# Side-chain changes in a minibinder against a Nudix hydrolase domain

A tryptophan, set in a strand just past a loop bearing proline and phenylalanine, is the landmark of this binding site. It belongs to the target, a Nudix hydrolase domain-containing protein from Bacteria candidate phyla, whose sequence here may represent a single domain. All structures and binding effects described below are computed, and none has been measured.

Target sequence: MIYRFCSLCSAELAENKEGNLGCTRCSFVNYRNPRPTATALVLHNNKLLLTKRAREPFKNWWDLPGGFLHRNETPDVGALRELKEETGLDIKIIKQFGIYTGTYPSDTEPFDIISIVYVAESPTANLGAYDDVCESRWFSKQEIPSEIAFDSNQTIIKDFLKVWN

Starting design, an 85-residue minibinder: MKIRVRNAEEILRVVRRLVEEVKRKGLKIALQITFFLEEPLSPEERRELKRRAERIASEMGVKAFVFVYKVGPNETMLALKAEAQ

The predicted pose of the binder on its target:
């Protein structure tokens, strides 16, 4: 159950015809919109950056760097910020790679995500130690691990491998 | 990968077959499988499923890490990382 009660009047929510959660008492509707994220395929010397997750879900699986957007934050700005926070890198966005959907799994309340994905380059390979990442590492195309966190990232990487020279 | 199942026991049969393959072929695998269940699993049932899946692997000499999460009302996702020891 994503949300059980109306944020305006505290009455129960019920699923309506469109699959949204409408309040049983007032006009509030939770549209269950996917949460926006920015994700980066970061390259340096023809190697791809992956970050090992420190926390559930997918603890110890490899992730693409990125994260949820802040209020009033465009995805390109979010990608730059997340890369700096997670790895210390100052990246240059080359292009938008695509937009992907996925589900963020949970013990209690999973939710949908939408990921705006960029191809980016880092002028340096030096990786810092940062809070929400156990480890960051550069992988050649042949070294890409199978334990990629999240369905969306698996799809992103499969698509990227098709065009990665 | 998505599979329709009736209950957690059918999920465990899938896990057993995967672990048997890992053992027999000396494999190292990582998979995510979404299971569709008409009767959703409770959090307690998901924790028990994780424990039972890891026990199956351990009893067969396969090193495994399992997690089990909800991904929708009738959807349970099992992620398995397994390697023959």
């Amino acid at each position: 159950m994503i949300y059980r009660f109306c944020s305006l009047c505290s009455a129960e929510l019920a699923e309506n015809k469109e699959g949204n959660l409408g309040c049983t008492r007032c006009s509030f509707v939770n549209y269950r919109n996917p949460r926006p994220t920015a994700t980066a395929l970061v390259l340096h010397n023809n190697k791809l950056l992956l970050t090992k997750r420190a926390r559930e879900p997918f603890k110890n699986w490899w992730d693409l760097p990125g994260g949820f957007l802040h209020r009033n934050e465009t995805p390109d700005v979010g990608a730059l910020r997340e890369l700096k926070e997670e790895t210390g890198l100052d990246i240059k966005i080359i292009k938008q790679f695509g937009i992907y959907t996925g589900t963020y799994p949970s013990d209690t309340e999973p939710f949908d995500i939408i990921s705006i994905v960029y191809v980016a380059e880092s002028p340096t390979a030096n990786l810092g130690a940062y809070d929400d990442v156990c480890e960051s590492r550069w992988f050649s195309k042949q070294e890409i691990p199978s334990e990629i966190a999240f369905d969306s990232n698996q799809t992103i990487i499969k698509d990227f491998l098709k065009v990665w020279n | 990968m998505k599979i329709r199942v009736r209950n957690a026991e059918e999920i465990l049969r899938v896990v057993r077959r995967l672990v048997e393959e890992v053992k027999r072929k000396g494999l190292k695998i990582a998979l995510q499988i979404t299971f569709f269940l008409e009767e959703p699993l409770s959090p307690e049932e998901r924790r028990e499923l994780k424990r039972r899946a890891e026990r199956i692997a351990s009893e067969m000499g396969v090193k495994a890490f399992v997690f089990v999460y909800k991904v929708g009302p009738n959807e349970t996702m099992l992620a398995l990382k397994a390697e023959a020891q």

In the starting model, binder residues A30, Q32, F67 and A79 surround that tryptophan, target W61. Binder Y69, K70 and V71 run alongside the target loop containing P105, S106 and D107. Every change is made in the binder, and each candidate is built from and compared with the baseline, the best design up to that point.

## K81->A

K81->A is predicted to diminish binding sharply. Binder K81, in strand 4, lies against target E147 and forms a salt bridge with it. Alanine has neither the reach nor the charge to do this, and the candidate finds no reliable binding mode. The starting design remains the baseline.

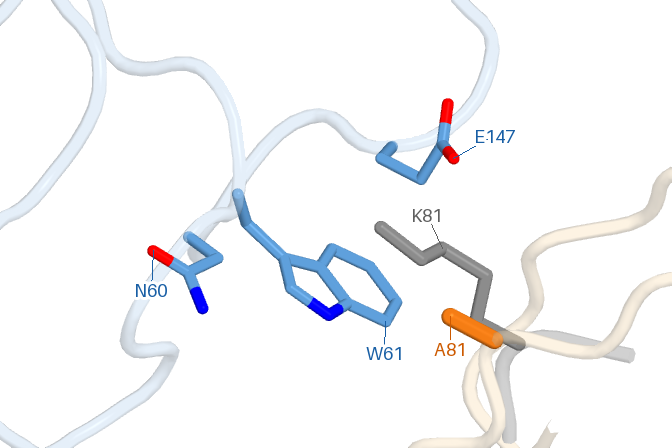
K81->A is shown with target N60, W61 and E147; in the close-ups, old side chains are gray, new ones orange and target residues blue. Throughout, dashed lines are the polar contacts of just the one model drawn; the text counts only contacts that most of the models share.

## V71->P/K81->R

Predicted binding is much weaker with V71->P/K81->R. Binder V71, in strand 3, rests on target T103 and P105, while K81 pairs with target E147. Arginine preserves the positive charge, but proline lacks a backbone NH and often disrupts strands. The model cannot place this candidate with confidence, so neither change can be singled out, and both are dropped.

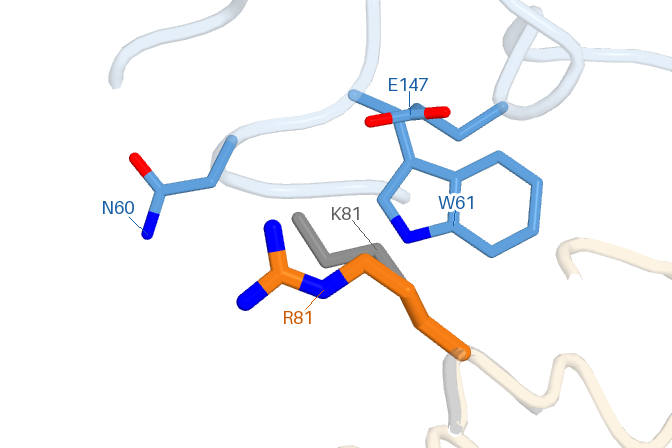
K81->R is overlaid on the earlier design's pose, near target N60, W61 and E147.

## R46->E/Y69->R

R46->E/Y69->R is also predicted to diminish binding greatly. Binder R46, in helix 2, hydrogen-bonds to the backbone of target D107. Binder Y69, in strand 3, hydrogen-bonds to target E56 and contacts P57, P105, S106 and D107. Glutamate would bring negative charge toward an aspartate, and arginine would replace a ring that spans two target loops. Either could explain why no dependable complex forms, and the baseline is unchanged.

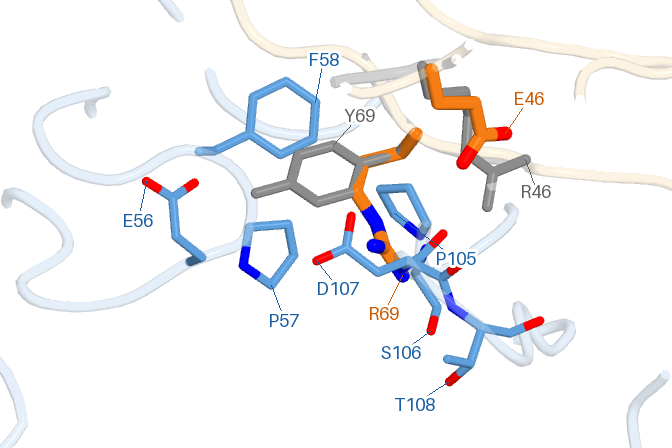
R46->E/Y69->R is overlaid on the earlier design's pose, with target E56, P57, F58 and P105 through T108.

## L80->F

With L80->F, predicted binding becomes much stronger. Binder position 80, in strand 4, only grazes target W61 as either leucine or phenylalanine, so its own contacts do not explain the gain. The binder as a whole shifts, however. Its A30 leaves target W61, S146 and E147, its I29 reaches target E143, and its Q32 now contacts target W62 and hydrogen-bonds to that residue's backbone. The larger ring may act indirectly, by altering how the binder's sheet is supported. This candidate becomes the baseline.

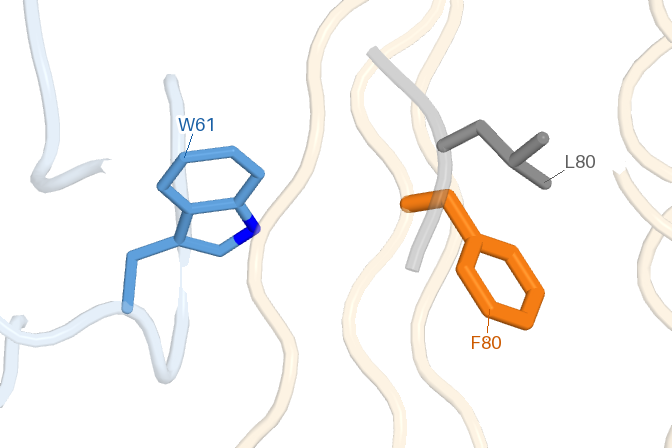
L80->F is shown beside target W61.

## K81->A

Applied to this baseline, K81->A makes predicted binding far weaker. Binder K81 now lies across target N60 and W61 and hydrogen-bonds to the N60 backbone, despite the like charge of target K52 nearby. Alanine makes only glancing contact with target W61 and E147. The binder moves, its A30 returns to W61, and its I29 and Q32 lose their contacts with target E143 and W62, respectively. The lysine's value therefore seems to extend beyond the original salt bridge, and it is retained.

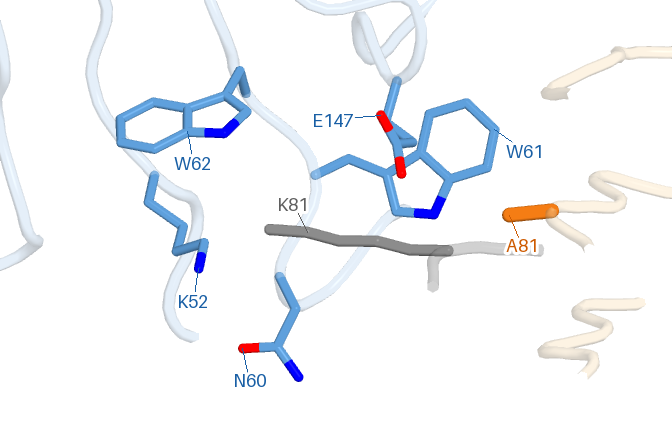
K81->A is shown with target K52, N60, W61, W62 and E147.

## F67->N

F67->N is predicted to boost binding. In the current pose, binder F67 in strand 3 merely brushes target K59, whereas asparagine hydrogen-bonds to target E56. Binder I29 also gains contacts with target R137 and F139. A small amide plausibly suits this charged loop better than a ring with little to rest on. N67 joins F80 in the baseline.

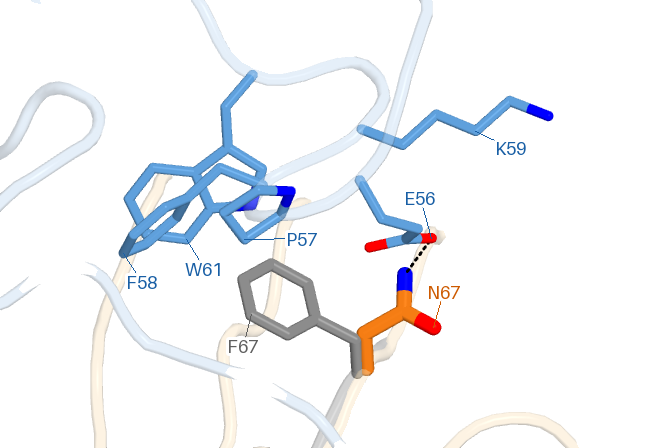
F67->N is shown with target E56, P57, F58, K59 and W61.

## K81->A

In the design carrying F80 and N67, K81->A is again predicted to diminish binding severely. The lysine's contacts with target N60 and W61, including the backbone hydrogen bond, give way to faint contact with target W61 and E147. As the binder shifts, its Q32 meets target Q154 and its Y69 meets target F58, but its I29 loses target R137, F139 and E143. A long side chain at position 81 appears to help hold the binder's orientation, and K81 stays.

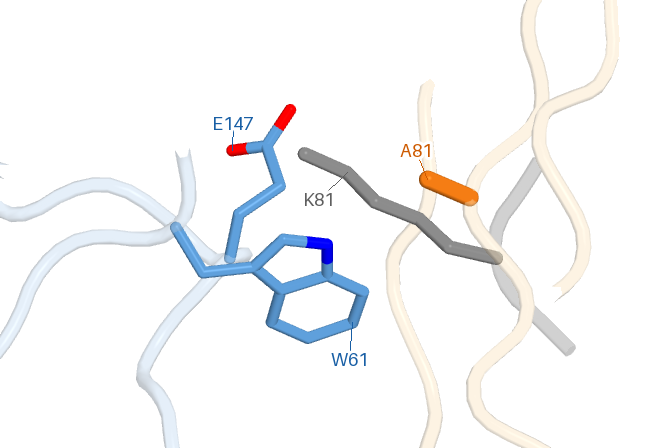
K81->A is shown with the old binder overlaid on the new pose, beside target W61 and E147.

## T34->E

Predicted binding is far weaker after T34->E. Binder T34, in strand 2, nestles against target F58 and W61 and hydrogen-bonds to target E147 through both side chain and backbone. Glutamate would probably crowd the rings and place one carboxylate beside another. No convincing binding mode emerges, and threonine is kept.

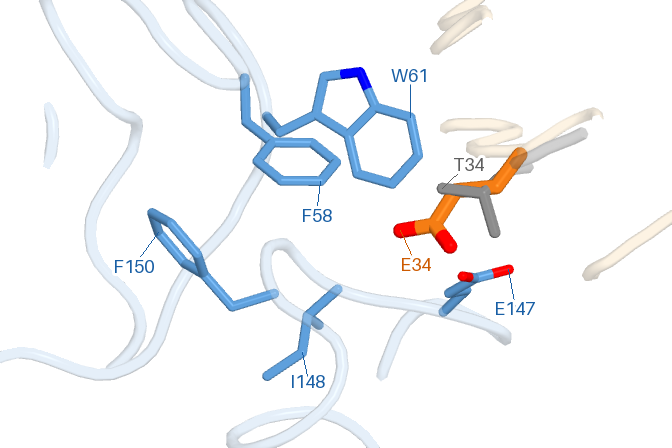
T34->E is shown with target F58, W61, E147, I148 and F150.

## Q32->S/F65->S

Q32->S/F65->S is predicted to diminish binding drastically. Binder Q32, in strand 2, contacts target W61 and W62 and hydrogen-bonds to the backbones of target W62 and E147, while its own backbone bonds to target S146. Binder F65, in strand 3, covers target N60. Serine is probably too short for either role, but the candidate's placement is uncertain and the two effects cannot be separated. Neither change is adopted.

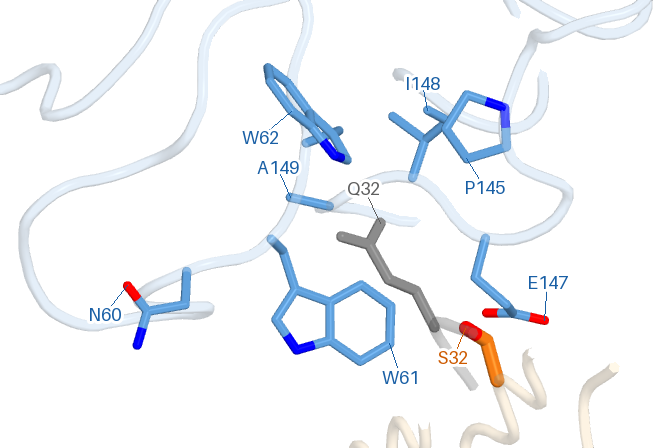
Q32->S is shown with target N60, W61, W62, P145, E147, I148 and A149.

## F65->Q/F80->L

F65->Q/F80->L leaves predicted binding much weaker. Glutamine at binder position 65 gives up the contact with target N60 and finds no lasting replacement. Leucine at position 80, like phenylalanine, scarcely reaches target W61. The binder shifts, with its A30 back on target W61 and E147, its Q32 back on target F58, and its I29 away from target R137, F139 and E143. This resembles a reversal of the move seen with L80->F, although the loss of F65 may contribute too. Both phenylalanines stay.

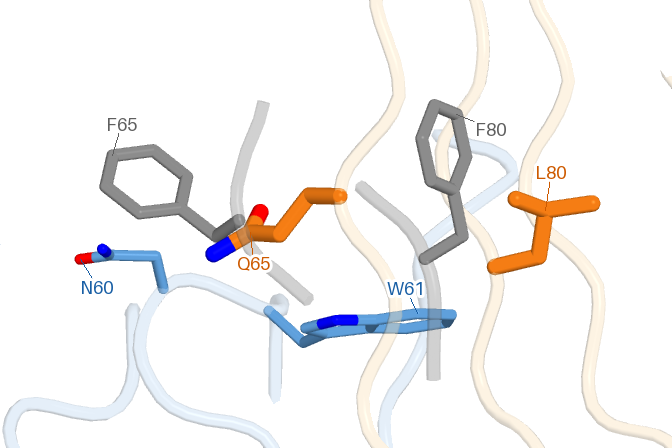
F65->Q/F80->L is shown with target N60 and W61.

## F80->H/E83->R

A large drop in predicted binding follows F80->H/E83->R. Histidine puts a smaller, more polar ring at binder position 80, which has little direct contact with the target. Binder E83, also in strand 4, forms a salt bridge with target K52, and arginine would turn that attraction into repulsion. With no trustworthy model of the complex, the share of each change is unknown. The baseline stands.

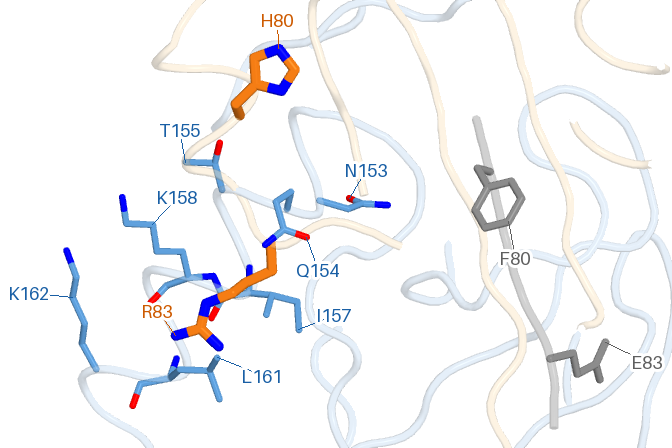
F80->H/E83->R is overlaid on the earlier design's pose, with target N153, Q154, T155, I157, K158, L161 and K162.

## L31->Y/F65->T

Predicted binding is weaker with L31->Y/F65->T. Tyrosine at binder position 31, in strand 2, makes fuller contact with target S146 than leucine does. Threonine at position 65, however, hardly reaches target N60, and the hydrogen bond from binder N67 to target E56 disappears. Every candidate that replaces F65 fares worse, which suggests that the ring is useful, though each carries a second change. This pair is discarded.

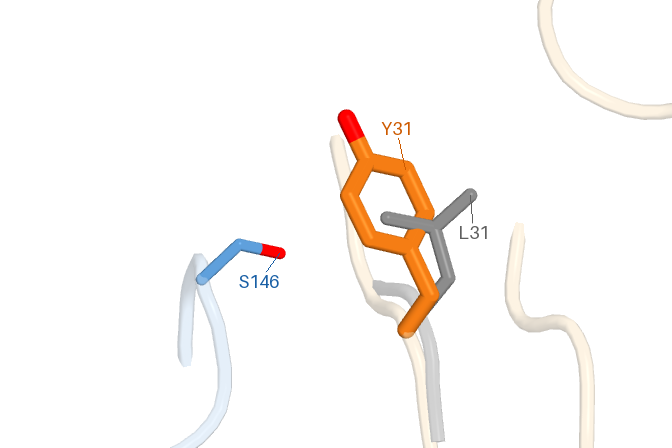
L31->Y is shown beside target S146.

## A30->W

A30->W is predicted to diminish binding steeply. Binder A30, in strand 2, sits just within reach of target W62 and P145. Such light contact need not mean there is room to fill, and the indole is probably too bulky here. The candidate has no well-defined position on the target, so alanine remains.

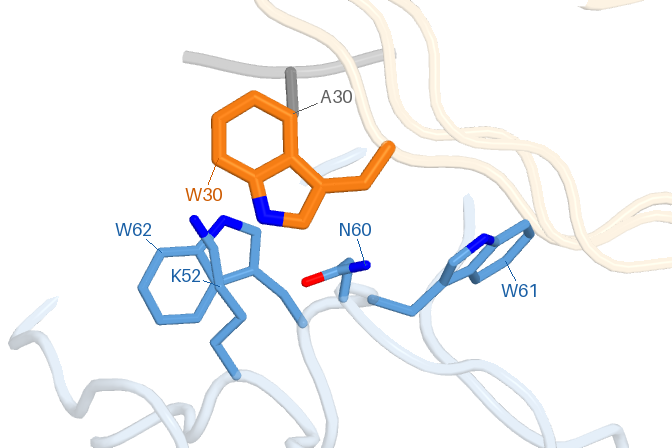
A30->W is overlaid on the earlier design's pose, with target K52, N60, W61 and W62.

## M1->K/K70->I

M1->K/K70->I is predicted to boost binding. At the binder's N-terminus, the backbone hydrogen bond from M1 to target E147 is lost, and lysine makes only marginal contact there. In strand 3, I70 preserves the backbone-to-backbone hydrogen bond that K70 makes with target S106. It gives up the lysine's hydrogen bond to the target T108 backbone but fits against target D107 and T108 as well as P110. Isoleucine favors strands and may cover this loop more snugly, although neither change is tested alone. Both enter the baseline.

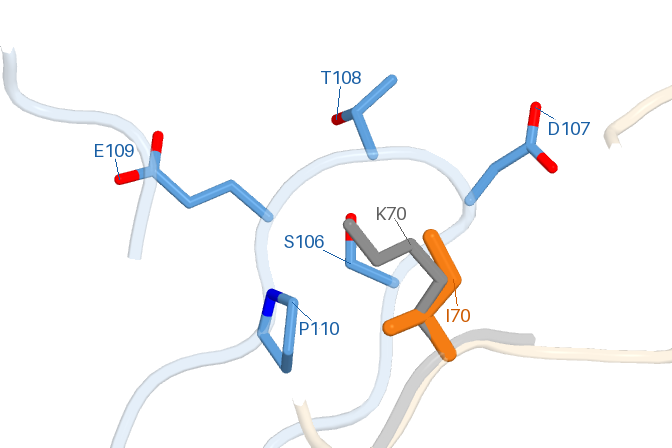
K70->I is shown with target S106, D107, T108, E109 and P110.

## R46->W

With R46->W, predicted binding is far weaker. Binder R46 now forms a salt bridge with target D107 in addition to the hydrogen bond to its backbone. Tryptophan is uncharged and rigid, and the model no longer settles on a binding mode. Together with the earlier candidate containing R46->E, this suggests that the acidic loop favors a long, positive hydrogen-bond donor. R46 is kept.

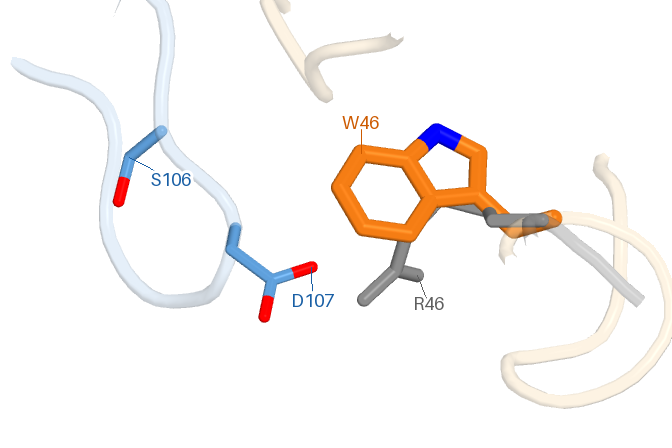
R46->W is overlaid on the earlier design's pose, beside target S106 and D107.

## The final design and the target's preferences

The best design overall carries M1->K/F67->N/K70->I/L80->F. Its predicted binding is much stronger than that of the starting design, and its interface is modelled with confidence.

Final sequence: KKIRVRNAEEILRVVRRLVEEVKRKGLKIALQITFFLEEPLSPEERRELKRRAERIASEMGVKAFVNVYIVGPNETMLAFKAEAQ

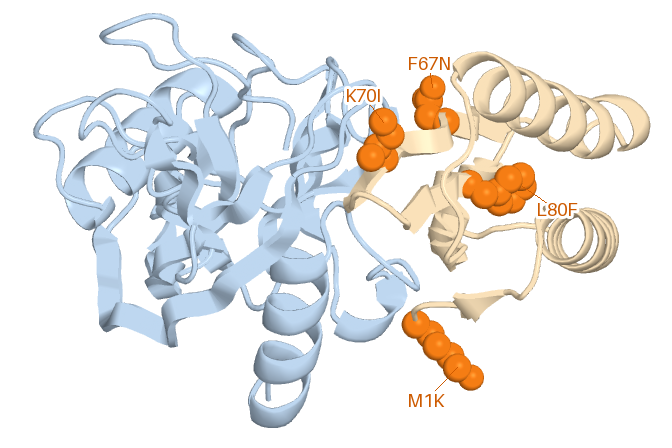
The final complex shows the target in pale blue and the binder in pale orange, with side chains that differ from the start as orange spheres.

The predictions favor a binder sheet that covers target F58 and W61 while hydrogen-bonding to the neighboring backbone. Binder Q32 and T34 supply both close packing and polar contacts, with M77 and A79 completing the nonpolar surface. Position 81 favors a long lysine reaching target N60 and W61, and F65 appears useful over N60. Binder F80 seems to support this arrangement indirectly, and I29 extends it to target R137, F139 and E143.

Along the target loops, the models favor a small amide at binder position 67 facing target E56, a tyrosine at 69 spanning target P57 and P105, and a strand that pairs with the target S106 backbone through I70. Charges are matched by binder R46 against target D107 and binder E83 against target K52.

The clearest changes to avoid, according to the predictions, are alanine at binder position 81, glutamate at 34 and tryptophan at 30 or 46. Evidence from paired changes, which is less certain, also argues against reversing the charge at 46 or 83, shortening Q32, replacing the rings at 65, 69 or 80, and putting proline at 71.